# Nanobody substitutions against a PB1 domain-containing protein

The target is a PB1 domain-containing protein from Gongylonema pulchrum.

Target sequence: MTMTTDASSSCIGIKWNHFGLFRRFQIPLSDAPERDIYKELLAKISTSVPDFSGRLAWKDEDGDMICFSSADEMRAAIAMCGDRLFRIHTIKGQHYLG

Starting nanobody, numbered sequentially along the chain: QVQLQESGGGLVQAGGSLRLSCAASGNTSDINLAGWYRQAPGKEREFVAAILYSGSTYYADSVKGRFTISRDNAKNTVYLQMNSLKPEDTAVYYCASGIFRYWGQGTQVTVSS

In silico complex, binder last:
């Protein structure tokens, strides 16, 4: 059993739904633990919405909105989605605390 | 730059166990996220289990309590211990790393009733 390395897939695609206004961009993939991909995501978002203060969420298989706010949570979300396109949504207010 | 190779699949009776391995080679200093996914005929690929660099693990509800993901960093290998197997676990199991940049070719797991 073998696999092929594909250098052209060095980025993950982001589709960001900001209250019904959609934007797409890419973030370089990094398996390196020191790389803060959540900060990189926020930097990209801030380019478009400089005052951004909302919470970010992804939709799981059950259709539930699941908040994330760290690189580790983001990596876990991407893993659970299993997709090179990571679909995220802005939600208002405080993170849902369960 | 990273190659993934699965092994350990096969035919097993319901209630049995299998251990899948995913060996990584190449530039493995980047392996922070490893996961197992499966696809049964006529179904979409679904998440099974993931392990983060921190050691935190996540499981699909359908496998919690029966499957255990683990990692041996010295061997650059990720394992999926599958216990109490059910016919519904029959699928091709894929490992992935690098936020889906690297995938294995898959290993067949068949659970007979």
């Amino acid at each position: 059993m073998t696999m092929t390395t594909d250098a052209s897939s060095s980025c993950i695609g982001i589709k960001w739904n900001h209250f019904g206004l959609f934007r797409r961009f890419q973030i370089p993939l990094s398996d390196a633990p020191e790389r803060d991909i959540y900060k990189e995501l926020l930097a990209k978002i801030s380019t478009s919405v400089p005052d951004f203060s909302g919470r970010l969420a992804w939709k799981d298989e059950d259709g539930d909105m699941i908040c994330f706010s760290s690189a580790d949570e983001m990596r876990a979300a991407i893993a659970m989605c299993g997709d090179r396109l990571f679909r995220i949504h802005t939600i208002k207010g405080q993170h849902y605390l369960g | 730059q990273v190659q993934l190779q699965e092994s350990g699949g096969g035919l097993v009776q319901a209630g049995g166990s299998l251990r899948l391995s995913c060996a990584a080679s190449g530039n493995t200093s980047d392996i922070n996220l490893a996961g197992w996914y499966r696809q049964a005929p006529g179904k979409e690929r679904e998440f099974v289990a993931a392990i983060l660099y921190s050691g935190s693990t996540y499981y699909a509800d359908s496998v919690k309590g029966r499957f255990t993901i683990s990692r041996d960093n010295a061997k650059n290998t990720v394992y999926l211990q599958m216990n109490s197997l059910k016919p519904e676990d029959t699928a091709v199991y894929y490992c992935a790393s690098g936020i889906f940049r690297y995938w294995g070719q898959g290993t067949q797991v068949t659970v007979s009733s």

All structures and binding outcomes here are computational predictions, and none has been measured.

## Step 1: L52A/Y58F

The CDR2 pair L52A/Y58F leaves predicted binding about the same, so the starting design remains the current lead. Shortening binder Leu52 to alanine keeps its contact with target Asp72 but gives up Ala76. In a shifted pose, binder Phe58 covers target Ala76 and Met80, as tyrosine did, and adds Asp72 and Glu73. The gains and losses may offset each other.

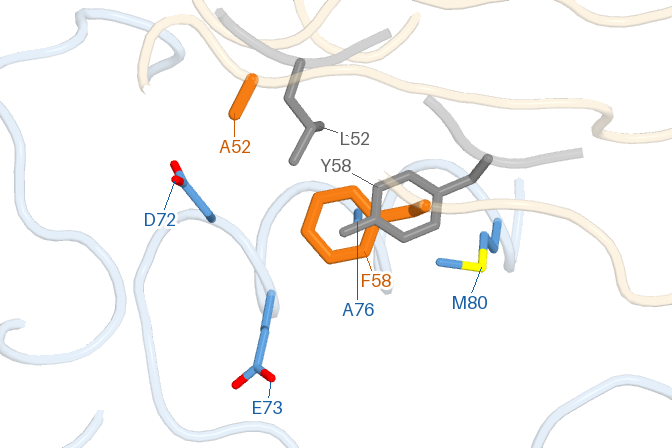
L52A/Y58F near target Asp72, Glu73, Ala76 and Met80, with old side chains gray, new ones orange and target residues blue. Throughout, dashed lines are the polar contacts of just the one model drawn; the text follows the consensus of the predictions, so the two can differ.

## Step 2: S97D/I99L/R101Y

With S97D/I99L/R101Y in CDR3, the modelled interface is no better or worse, and the current lead stays. Binder Asp97 finds no steady partner, while Leu99 keeps target Leu29 and trades Ile78 for Ser10 and a backbone hydrogen bond to Arg84. Replacing binder Arg101 removes a salt bridge to target Asp31, but the tyrosine hydrogen-bonds to Ser8 and lies against Ser9 and Arg84, which may compensate.

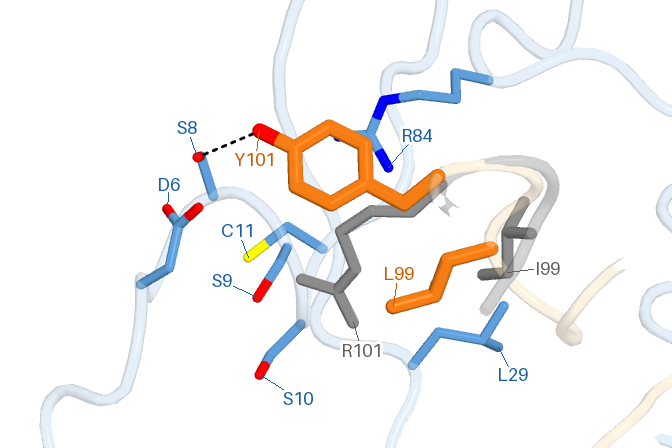
R101Y and I99L near target Ser8, Ser9, Ser10, Leu29 and Arg84.

## Step 3: Y53V/F100Y

Y53V/F100Y is predicted to impair binding and is dropped. Binder position 53 touches target Pro33 with either side chain. Binder Tyr100 gains hydrogen bonds to the backbone of target Ile78 and Ala79, but loses phenylalanine's contact with Asp83 and its backbone hydrogen bond to Arg84. New hydrogen bonds evidently do not guarantee a gain, though either substitution could be responsible.

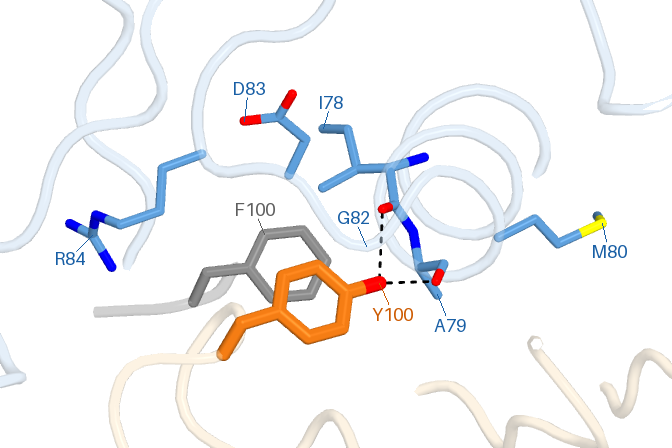
F100Y beside target Ile78, Ala79, Gly82, Asp83 and Arg84.

## Step 4: S29F

S29F in CDR1 makes no appreciable difference to predicted binding and is not adopted. Binder Ser29 only grazes target Pro33, and the larger phenylalanine finds no lasting contact in this pose.

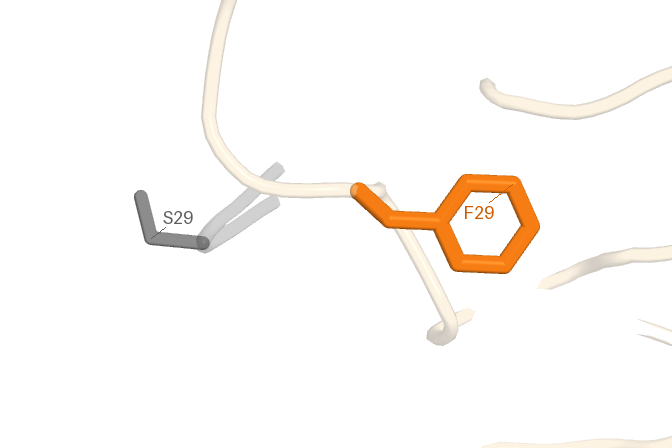
S29F, with no target residue close enough to be drawn.

## Step 5: D30R/N32R/G98K

The modelled interface deteriorates sharply with D30R/N32R/G98K, which is discarded. Binder Asp30 sits near the like-charged target Asp31, so reversing its charge might seem attractive. However, binder Asn32 touches target Arg75 as well as Asp31, and long, positive side chains at 32 and 98 could crowd the site or repel that arginine. With no reliable pose for the variant, this remains conjecture.

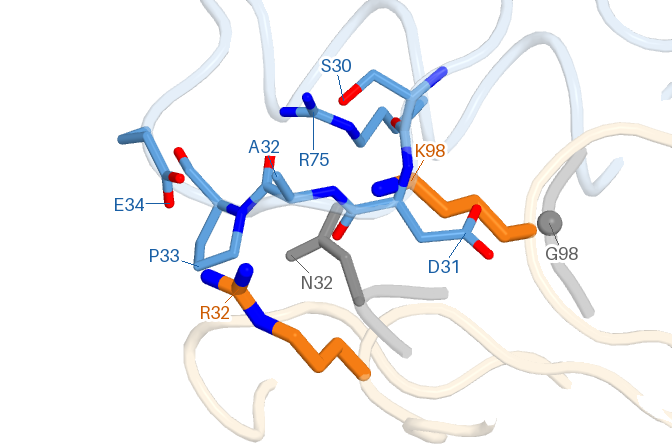
N32R and G98K near target Asp31, Pro33 and Arg75.

## Step 6: L33V/F100D

L33V/F100D is predicted to impair binding severely, and the current lead stands. Binder Leu33 rests on target Arg75 and Ala79, while Phe100 covers Ile78, Ala79, Gly82 and Asp83. The variant cannot be placed with confidence. Plausibly, valine shortens one nonpolar contact while aspartate replaces another with a negative charge beside target Asp83.

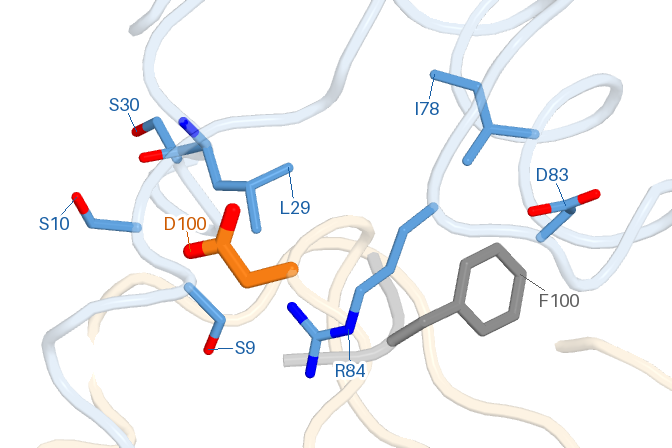
F100D near target Ile78, Asp83 and Arg84.

## Step 7: S97T/Y102K

Predicted binding weakens with S97T/Y102K, so neither substitution is kept. In the current lead, binder Ser97 brushes target Asp31 and Tyr102 lies against Thr5. The variant's position is uncertain, and those modest contacts do little to explain the decline.

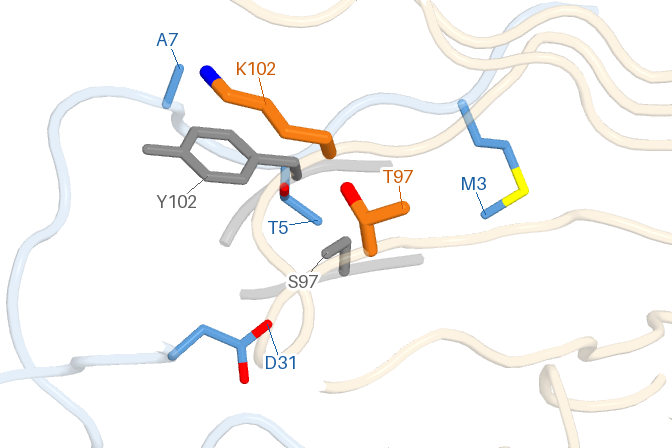
Y102K and S97T near target Met3, Thr5, Ala7 and Asp31.

## Step 8: D30S

D30S leaves the modelled interface roughly as good as before and is not carried forward. Serine removes the binder's negative charge beside target Asp31, but also most of the contact with it. Binder Ser54 gains a hydrogen bond to target Asp72. The like-charge pairing therefore seems to cost little overall.

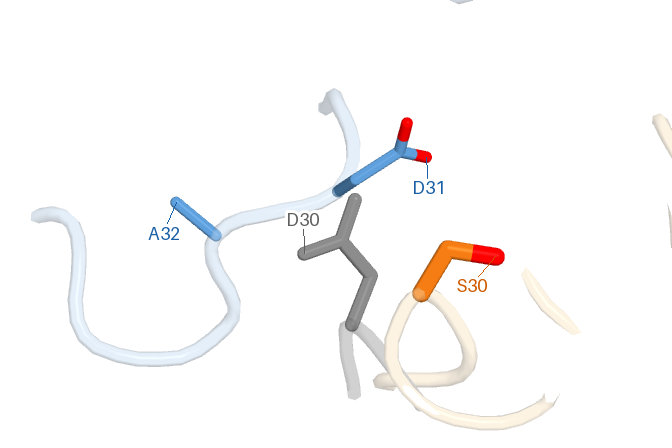
D30S beside target Asp31 and Ala32.

## Step 9: Y102T

On its own, Y102T is predicted to impair binding, and it is set aside. Threonine hardly reaches target Thr5, where the binder's tyrosine rested. The pose shifts, and binder Phe100 loses target Asp83, suggesting that the larger side chain helps position the neighbouring loop.

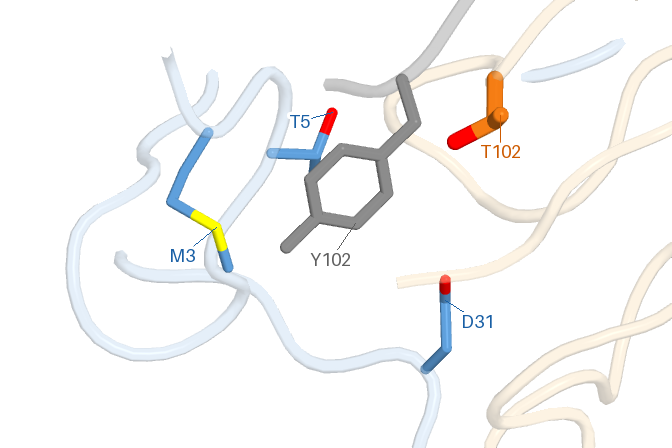
Y102T near target Met3, Thr5 and Asp31.

## Step 10: D30R/L52V/Y58D

D30R/L52V/Y58D causes a large fall in predicted binding and is rejected. In the current lead, binder Leu52 and Tyr58 cover a target helix at Asp72, Ala76 and Met80, and Asp30 touches target Asp31. No dependable pose emerges for the variant. Aspartate seems a poor match for the nonpolar alanine and methionine, but its effect cannot be separated from the others.

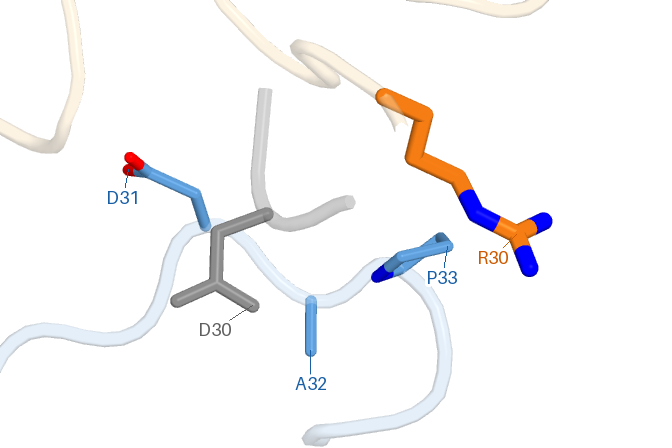
D30R near target Asp31, Ala32 and Pro33.

## Step 11: G98D/I99L

G98D/I99L is predicted to improve binding, and this variant becomes the current lead. Binder Gly98 only skims target Leu29 and Asp31, whereas aspartate forms a salt bridge with target Arg75. Binder Leu99 preserves isoleucine's nonpolar contacts with target Leu29 and Ile78. The new charge pair is the likelier source of the gain, although the substitutions are not tested separately.

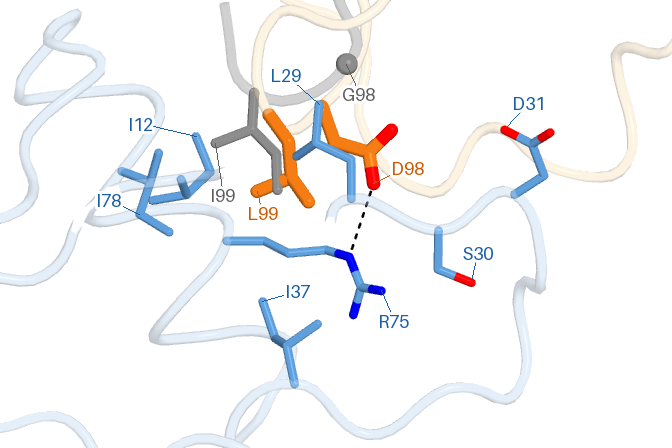
I99L and G98D near target Leu29, Asp31, Arg75 and Ile78.

## Step 12: L99E/R101W

With L99E/R101W, the modelled interface deteriorates greatly, so the current lead is retained. Glutamate puts a charge where binder Leu99 meets the hydrophobic target Leu29 and Ile78. Tryptophan cannot reproduce the salt bridge from binder Arg101 to target Asp31. Either change could contribute, and the variant yields no trustworthy pose to distinguish them.

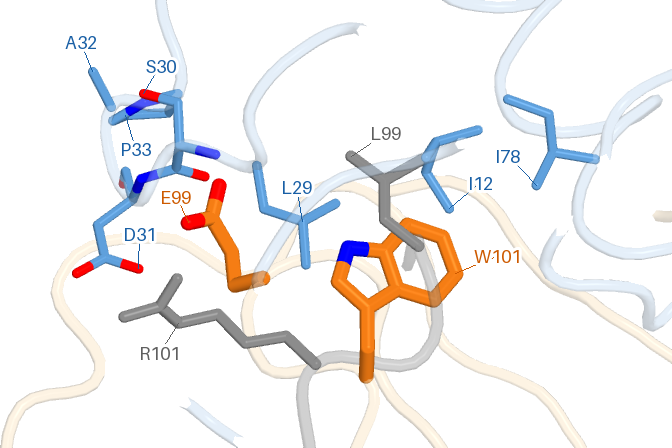
R101W and L99E near target Ile12, Leu29, Asp31 and Ile78.

## Step 13: L52R/L99Y

L52R/L99Y is predicted to impair binding heavily and goes no further. Binder Leu52 touches target Asp72, but offering that acid an arginine does not produce a well-defined complex here. At binder position 99, tyrosine may be too bulky or polar for the space leucine fills against target Leu29 and Ile78.

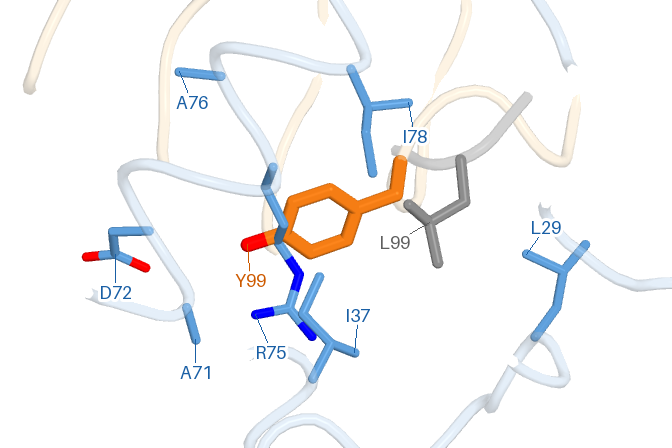
L99Y near target Leu29, Ile37, Arg75 and Ile78.

## Step 14: Y102T

Applied to the current lead, Y102T again lowers predicted binding and is left out. Binder Tyr102 now only brushes target Thr5 and Asp31, and threonine makes no steady contact. Yet the salt bridges from binder Asp98 to target Arg75 and binder Arg101 to target Asp31 disappear, as does binder Leu99's contact with target Ile78. This supports an indirect role for tyrosine in holding CDR3 in place.

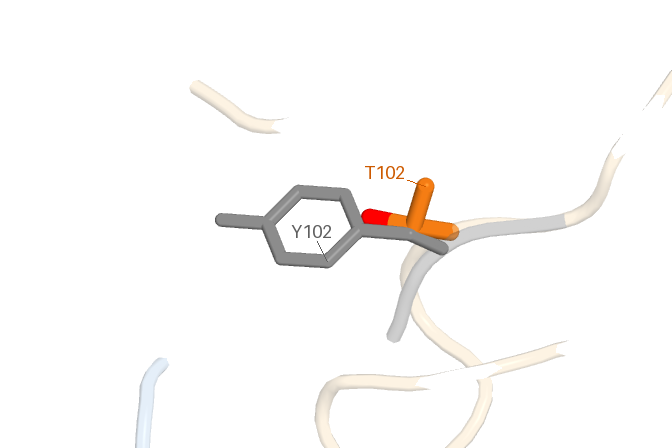
Y102T, with no target residue near enough to be shown.

## Step 15: F100L

The modelled interface improves with F100L, which joins G98D/I99L in the current lead. Binder Leu100 keeps phenylalanine's contacts with target Ile78, Gly82 and Asp83, gives up Ala79, and regains the backbone hydrogen bond to Arg84 seen in the starting design. Binder Leu99 loses target Ile78. A smaller, still hydrophobic side chain may let the loop settle more comfortably.

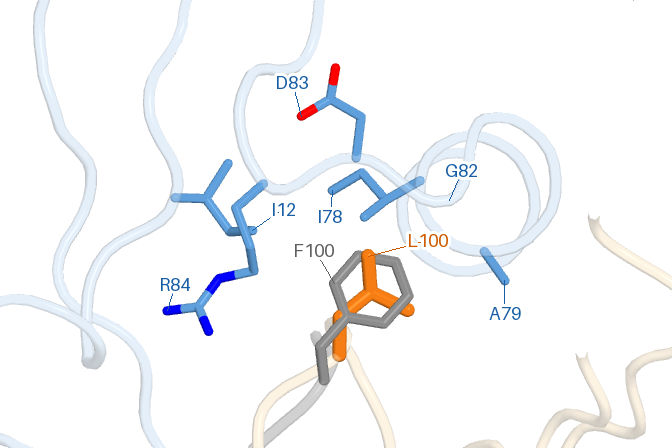
F100L near target Ile78, Ala79, Gly82, Asp83 and Arg84.

## Step 16: Y58R/L99Y

Predicted binding drops steeply with Y58R/L99Y, and the pair is abandoned without a credible pose. Arginine replaces the binder ring covering target Ala76 and Met80, while tyrosine replaces the leucine now against target Leu29 and Ile37. Both variants containing L99Y fare badly, but each also carries a new arginine, so the tyrosine remains only a suspect.

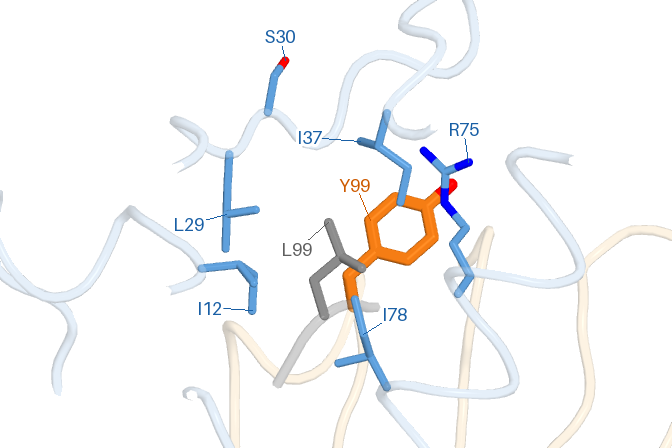
L99Y near target Ile12, Leu29, Ile37 and Ile78.

## Step 17: D30S/N32L/Y53S

D30S/N32L/Y53S is predicted to impair binding, leaving the current lead unchanged. These binder positions have little or no target contact before or after substitution. Nevertheless, the pose moves, binder Asp98 loses its salt bridge to target Arg75, and binder Leu100 leaves target Ile78. The effect appears indirect, and the contacts do not reveal which substitution causes it.

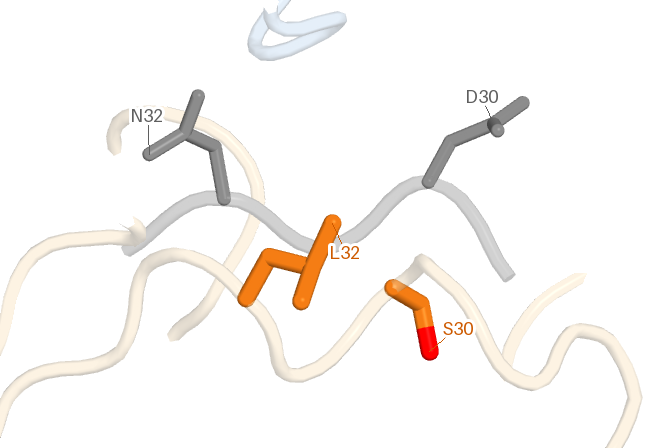
D30S and N32L, with no target residue within drawing range.

## Step 18: Y58Q/L100V/R101N

The modelled interface deteriorates markedly with Y58Q/L100V/R101N, which is not kept. Binder Gln58 still touches target Ala76 and Met80, but without an aromatic surface. The shorter binder Val100 loses target Ile78 and the backbone hydrogen bond to Arg84, and Asn101, like the arginine it replaces, makes only glancing contacts. In the shifted pose, binder Asp98 exchanges its salt bridge to target Arg75 for a hydrogen bond to Ser10, probably a poor trade.

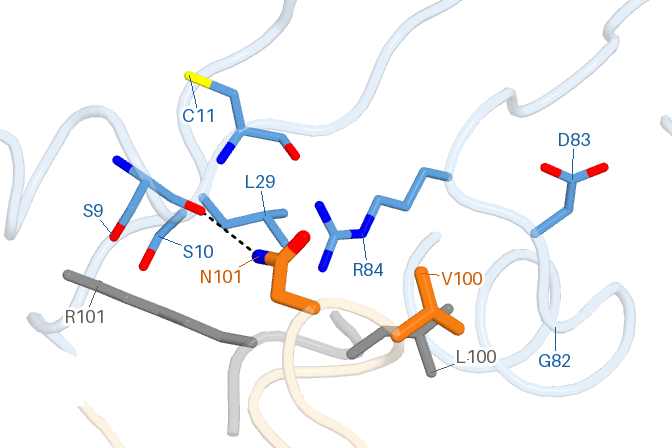
L100V and R101N near target Ser10, Leu29, Gly82, Asp83 and Arg84.

## Step 19: S29F/A34V/L52F

S29F/A34V/L52F is predicted to improve binding, and all three substitutions enter the current lead. Binder Phe52 keeps leucine's contacts with target Asp72 and Arg75 and extends to Ala76. Binder Phe29, neutral alone in step 4, now rests on target Pro33, while position 34 stays out of contact. The pose shifts, and binder Arg45 loses its hydrogen bond to the backbone of target Gly82. Broader aromatic packing may explain the gain, but no single substitution can be credited.

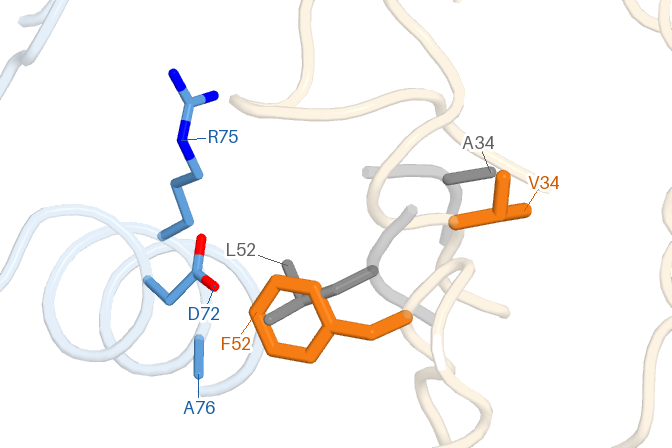
L52F and A34V with target Asp72, Arg75 and Ala76.

## The resulting design

The best design carries S29F/A34V/L52F/G98D/I99L/F100L. Its interface is modelled with confidence, and its predicted binding is far better than that of the starting nanobody.

Final sequence: QVQLQESGGGLVQAGGSLRLSCAASGNTFDINLVGWYRQAPGKEREFVAAIFYSGSTYYADSVKGRFTISRDNAKNTVYLQMNSLKPEDTAVYYCASDLLRYWGQGTQVTVSS

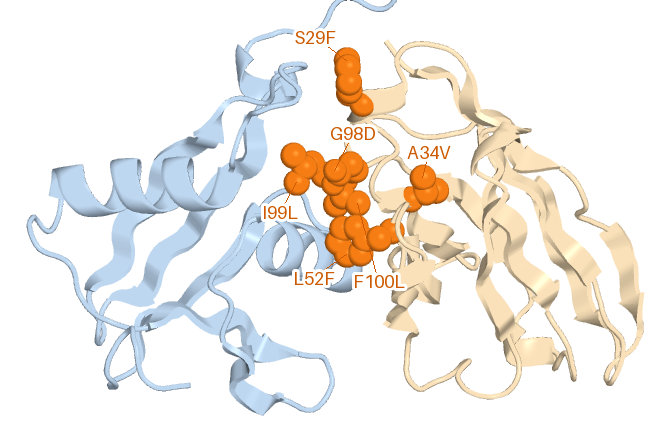
The whole final complex, with the target pale blue, the binder pale orange and side chains that differ from the start as orange spheres.

## What this target wants from a binder

The predictions favor a CDR3 that pairs charges around a hydrophobic centre. An acid at binder position 98 meets target Arg75, and Arg101 meets target Asp31, though the latter bridge appears more replaceable. Leucine suits binder position 99, against target Ile12, Leu29 and Ile37. It also suits position 100, where it touches target Ile78 and the Gly82 to Arg84 loop and outperforms phenylalanine.

Along the target helix from Asp72 to Met80, the models favor broad nonpolar coverage from binder Leu33, Phe52 and an aromatic residue at 58. Framework Tyr37 and Phe47 complete that surface, with Tyr37 hydrogen-bonding to the backbone of target Ala79. At the edge, binder Phe29 covers target Pro33.

The predictions argue against charged replacements at binder positions 52, 58, 99 and 100, tyrosine at 99, and added positive charge near target Arg75, although all of this evidence comes from combined substitutions. They more directly favor keeping binder Tyr102 over threonine, since even a residue with little target contact may support the loop that carries the interface.